# Substitutions in a nanobody directed at an archaeal AMP-binding protein

The starting design was a 113-residue nanobody (VHH) positioned against helices and adjoining loops of an archaeal AMP-binding protein. All structures and binding outcomes described here were computed rather than measured.

Target sequence: MMLKAAKEYDLSSLRLIVTAGEMLGTGLYHRLRRLIPNAQIIEHLGCTESFHAICSNVPGNVKPGSIGLELSCYNVKIFDGINECPPNVLGKLAFCGPVGRYIPEKNVQKWNYTGDIAYKDSEGFIWYVSRNDNMIKTAGYLVSPHEIENILQLCHFVSEVMVIGVPDPMIGQKIRAYVVLDNQCNPSETFKKGLINFAKSKLACYKVPEDIEFVRSIPKNERGKISRKHPSGTNQL

Starting nanobody sequence: QVQLVESGGGLVQPGRSLRLSCAASGYTISDNESAWYRQAPGKQRELVASITGNGDTNYADSVKGRFTISRDNGKNTVYLQMNSLKPEDTAVYYCNVDFGLYWGQGTQVTVSS

Residues were numbered sequentially along each chain, not by an antibody scheme. In CDR3, Phe99 lay against target Cys155, Phe191, Leu195 and Phe198 and formed a backbone hydrogen bond with target Phe157. From the framework, Tyr37 and Trp103 met target Phe157, Leu47 covered target Thr190 and Phe191, and Ala60 touched target Thr190. In CDR2, Thr52 contacted target Asn197, and Asn58 hydrogen-bonded to the backbone of target Thr190. Each variant was built on the best design then available, termed the template.

1. T52F+N54L+D56L altered CDR2, where Thr52 rested on target Asn197, Asn54 grazed target Ser201 and Asp56 grazed target Asn197. Judged against the template, the variant was predicted to confer diminished binding. It could not be placed reliably on the target. Phe52 may have been too bulky, but its effect was not isolated.

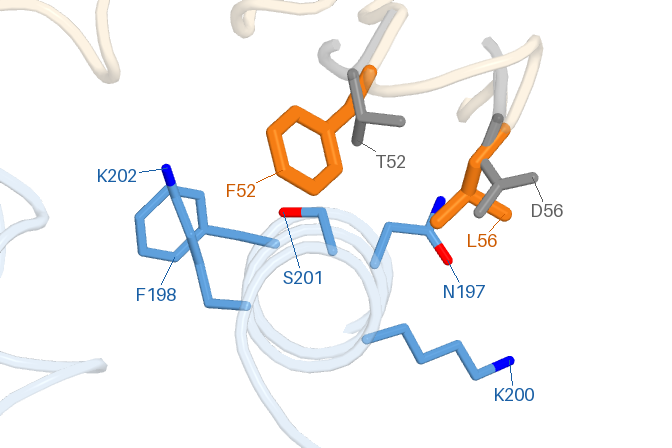
T52F and D56L, overlaid on the template pose near target Asn197, Lys200 and Ser201, with old side chains gray, new ones orange and target residues blue. Throughout, dashed lines are the polar contacts of just the one model drawn; some don't hold up in repeat predictions, and the text doesn't count them.

2. I29V shortened a CDR1 residue that had no lasting target contact. The variant's modelled binding underperformed the template's, and no dependable binding mode emerged. Contacts did not explain this, although Ile29 may have supported the loop's shape.

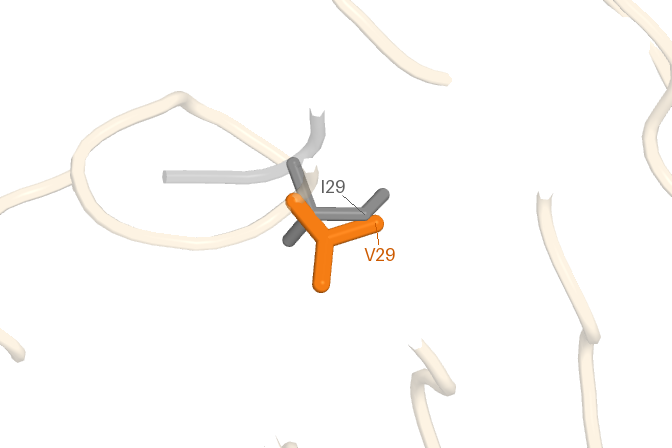
I29V, with no target residue near enough to be shown.

3. D31L+N54G+D56N replaced Asp31, which made no persistent contact, and Asn54 and Asp56, which brushed target Ser201 and Asn197, respectively. With these substitutions, the target was expected to be held more weakly. The complex was poorly defined, and these marginal contacts offered no clear cause.

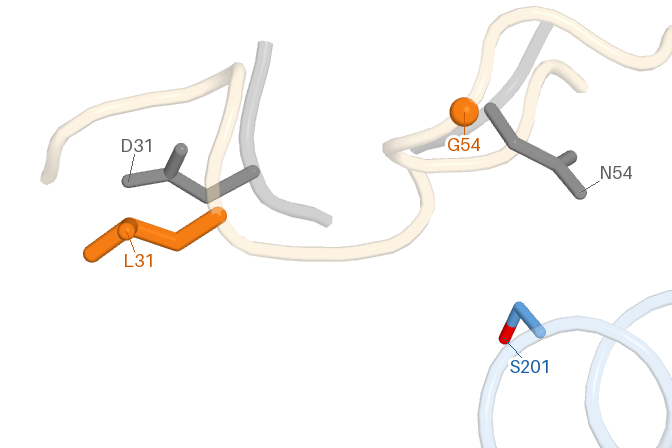
D31L and N54G, with target Ser201.

4. T52A+F99Y+L101F changed Thr52 beside target Asn197, Phe99 on the hydrophobic patch around target Phe191 and Phe198, and Leu101 at the edge of target His156. Calculations indicated that the combination disfavored complex formation, and no new contacts could be assigned. A tyrosine hydroxyl in nonpolar surroundings was one possible cause.

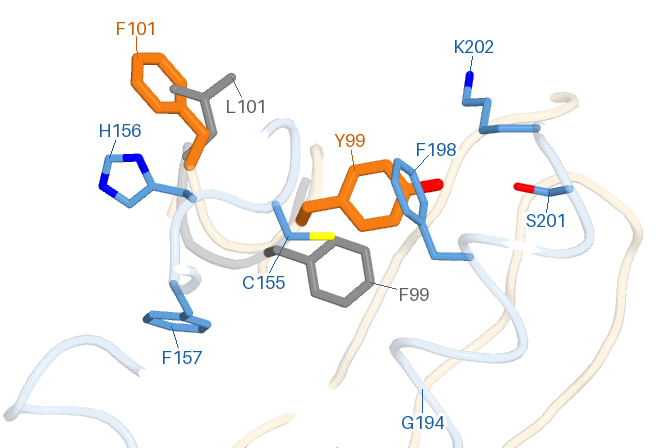
F99Y and L101F, overlaid on the template pose near target Cys155, His156, Phe157 and Phe198.

5. I29V+D31R+N32R altered CDR1 residues that lacked stable target contacts. Assessed in silico, it appeared to be a poorer binder, with an uncertain orientation. Because I29V had been unfavorable alone, the loss could not be assigned to the added positive charge.

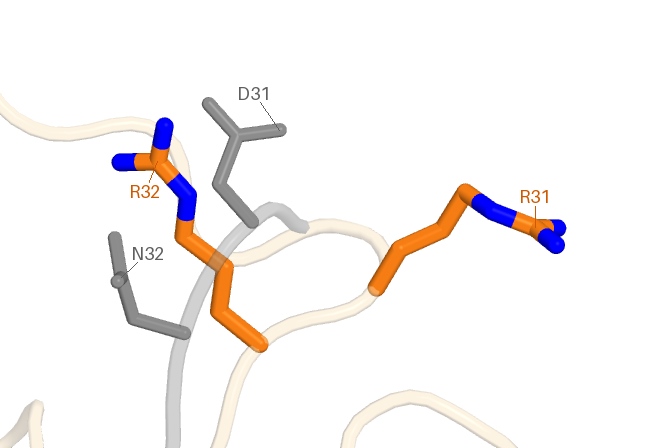
D31R and N32R, with no target residue close enough to appear.

6. N54T+F99Y+L101Q changed Phe99 on the hydrophobic patch, along with Asn54 and Leu101, which lightly touched target Ser201 and His156, respectively. Binding was predicted to be looser than the template's, and no reliable complex was obtained. Sharing F99Y with variant 4 suggested a common cause without establishing one.

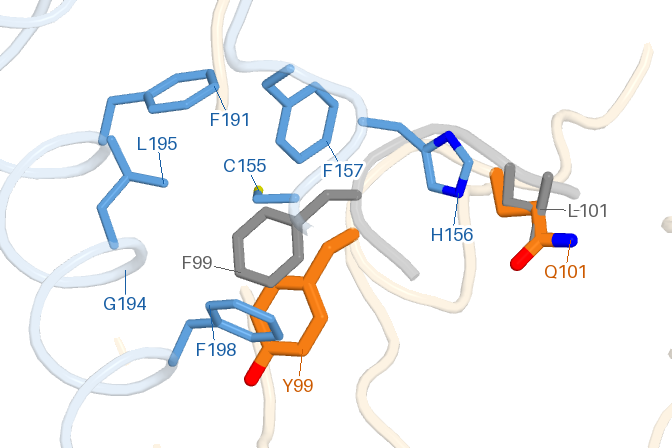
F99Y and L101Q, with target Cys155, His156, Phe191, Leu195 and Phe198.

7. D56M replaced the CDR2 aspartate that only skimmed target Asn197. Relative to the template, it conferred greatly improved predicted binding. Met56 lay along target Asn197, Lys200 and Ser201, suggesting that a long, flexible, uncharged side chain covered surface that aspartate could not reach. The shorter leucine and asparagine had appeared here only alongside other substitutions. This variant became the template.

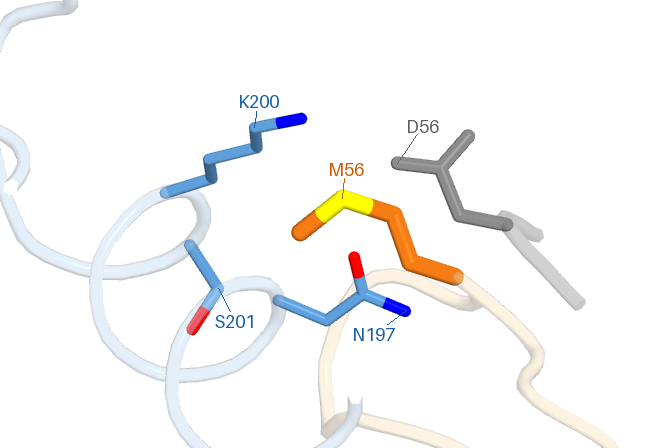
D56M, with target Asn197, Lys200 and Ser201.

8. E33F+S34M+L101P replaced Glu33 and Ser34, neither in steady contact, and Leu101, which now rested against target His156. The variant's computed binding outperformed the template's. Phe33 engaged target Gly194, Asn197 and Phe198, Pro101 kept the His156 contact, and Met34 made no lasting contact. Elsewhere, binder Tyr37 gained contact with target Phe157, and binder Gln44 met target Gln184 and hydrogen-bonded to the backbone of target Asn183. Binder Asn54 and Met56 left target Ser201, and binder Thr57 lost a backbone hydrogen bond to target Asn197. The new ring plausibly covered helix surface left open by the glycine, although the substitutions were not separated here. All three were carried forward.

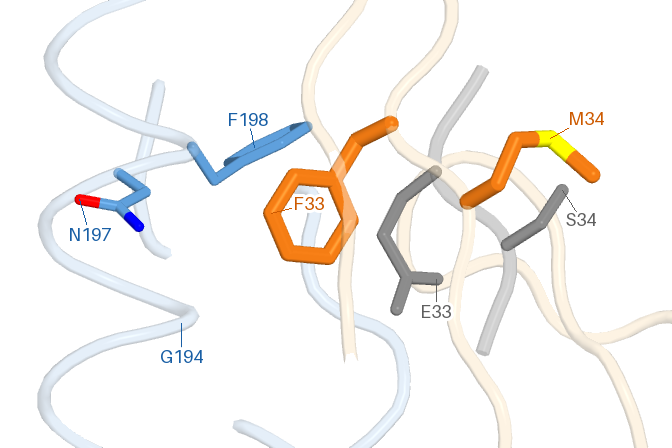
E33F and S34M, with target Gly194, Asn197 and Phe198.

9. F99Y added a hydroxyl to Phe99, which contacted target Cys155, Phe191, Gly194, Leu195 and Phe198 and now shared a backbone hydrogen bond with target His156. With this substitution, the target was predicted to be held far more weakly. No credible placement remained. The patch probably lacked either room or a hydrogen-bond partner for the hydroxyl, consistent with variants 4 and 6.

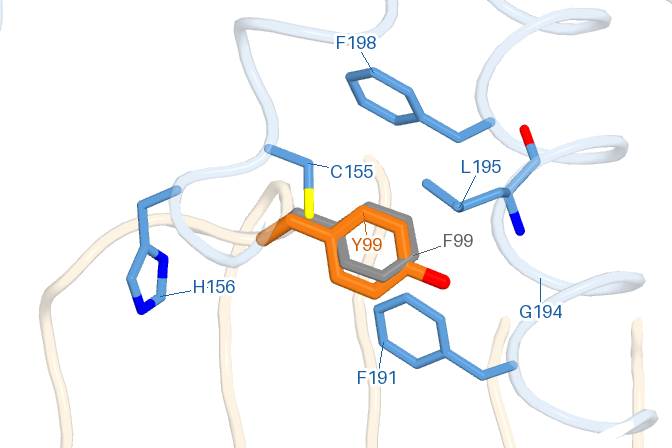
F99Y, with target Cys155, His156, Phe191, Gly194, Leu195 and Phe198.

10. D31G+N32R+F99M changed the same phenylalanine on the hydrophobic patch and two CDR1 residues without persistent contacts. Calculations indicated that the combination favored complex formation. Met99 retained the ring's packing partners and the backbone bond to target His156, while Gly31 and Arg32 stayed off the interface. Flexible methionine may have fitted better, or CDR1 may have shifted favorably; the unchanged contacts did not settle this. The variant became the template.

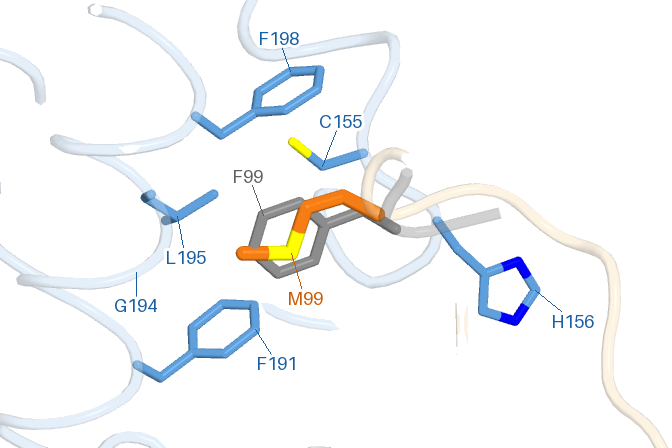
F99M, with target Cys155, His156, Phe191, Gly194, Leu195 and Phe198.

11. F33Y+D98E+M99V altered residues that all touched target Phe198. Binder Asp98 also formed a salt bridge with target Lys202, and Met99 occupied the hydrophobic patch. In silico, the variant appeared to be a much poorer binder, and its position was unresolved. Short, branched valine may have underfilled the patch, although the added hydroxyl or the longer acid could also have interfered.

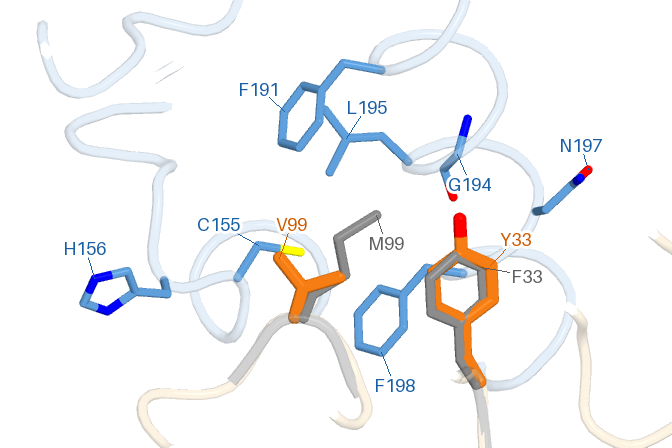
M99V and F33Y, overlaid on the template pose near target Cys155, Phe191, Gly194, Asn197 and Phe198.

12. N58S+Y59F+D98L replaced Asn58, hydrogen-bonded to the backbone of target Thr190; Tyr59, which grazed that threonine; and Asp98, which engaged target Phe198 and Lys202. Predicted binding was far looser than the template's, with no trustworthy geometry. Leucine could not form the salt bridge, and serine was perhaps too short for the hydrogen bond; either loss may have contributed.

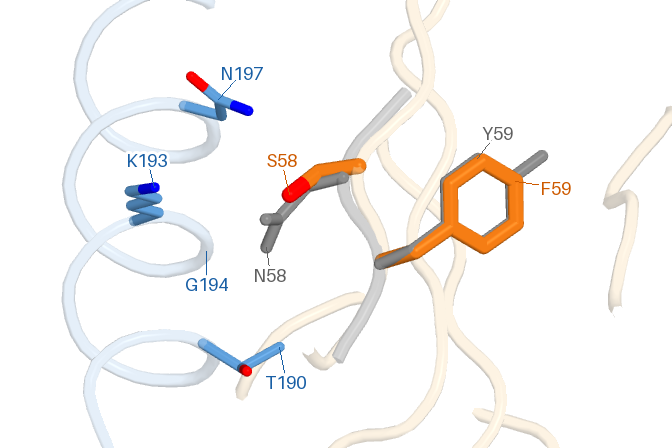
N58S and Y59F, overlaid on the template pose near target Thr190, Lys193, Gly194 and Asn197.

13. F33L removed the ring lying on target Gly194, Asn197 and Phe198. Judged against the template, it conferred sharply diminished predicted binding, and the interface could not be defined. Hydrophobicity alone seemed insufficient, probably because branched leucine lacked the reach and flat face of phenylalanine.

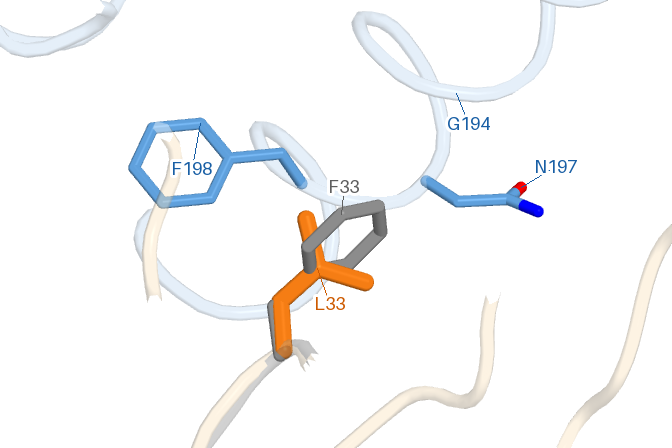
F33L, overlaid on the template pose near target Gly194, Asn197 and Phe198.

14. P101L restored the original leucine in place of the proline touching target His156. The variant's modelled binding underperformed the template's by a wide margin, without a settled binding mode. Leucine had reached the same histidine in earlier templates, so contacts did not explain the loss. Proline's restricted backbone may have held CDR3 in a shape that this template required.

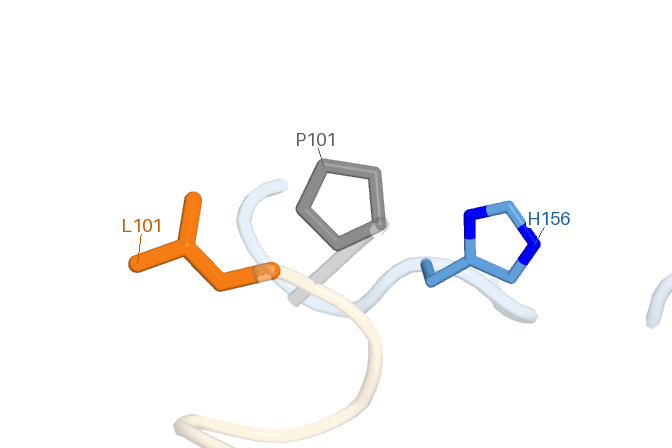
P101L, overlaid on the template pose near target His156.

15. N58Q+G100V+P101Q changed Asn58, bonded to the backbone of target Thr190; Gly100, which skimmed target Leu154 and His156; and Pro101, also against His156. The target was expected to be held much more weakly, and new contacts could not be determined. Losing glycine and proline may have reshaped CDR3, or the longer glutamine may have misplaced the hydrogen bond.

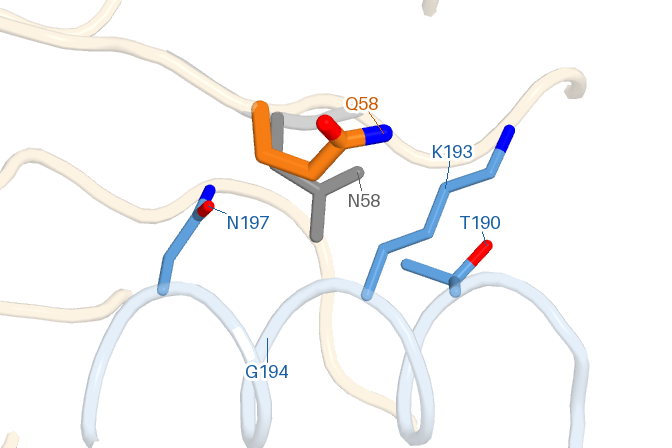
N58Q, with target Thr190, Lys193, Gly194 and Asn197.

Variant 10 was the best design overall. It carried D31G+N32R+E33F+S34M+D56M+F99M+L101P, had a confidently modelled interface, and was predicted to bind far better than the starting design.

Final nanobody sequence: QVQLVESGGGLVQPGRSLRLSCAASGYTISGRFMAWYRQAPGKQRELVASITGNGMTNYADSVKGRFTISRDNGKNTVYLQMNSLKPEDTAVYYCNVDMGPYWGQGTQVTVSS

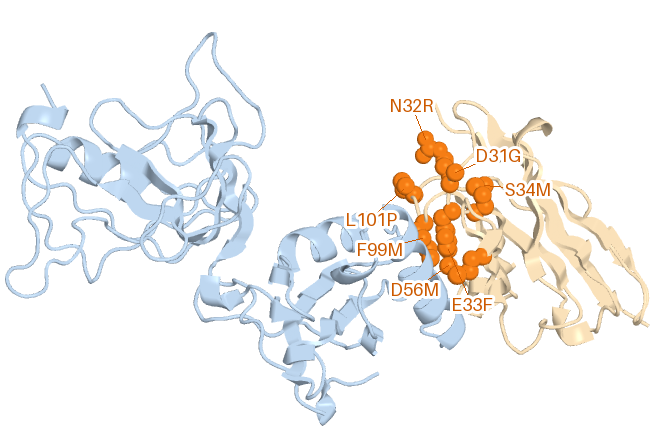
The final complex, with the target pale blue, the binder pale orange and side chains that differ from the start as orange spheres.

The predictions favored nonpolar coverage of the target helix bearing Phe191, Gly194, Asn197 and Phe198. On the binder, this meant methionine or phenylalanine at position 99, a flat phenylalanine ring at 33 and a long, uncharged methionine at 56, with proline at 101 beside target His156. Framework Tyr37, Leu47 and Trp103 extended the coverage around target Phe157 and Phe191, while binder Gln44, Arg45 and Glu46 engaged the target loop from Asn183 to Asn186. The favored design also kept the hydrogen bond from binder Asn58 and the salt bridge from binder Asp98, although neither was tested alone. The predictions argued against tyrosine at binder position 99, leucine at 33 or 101 in the final design, and valine at 29 in the starting one.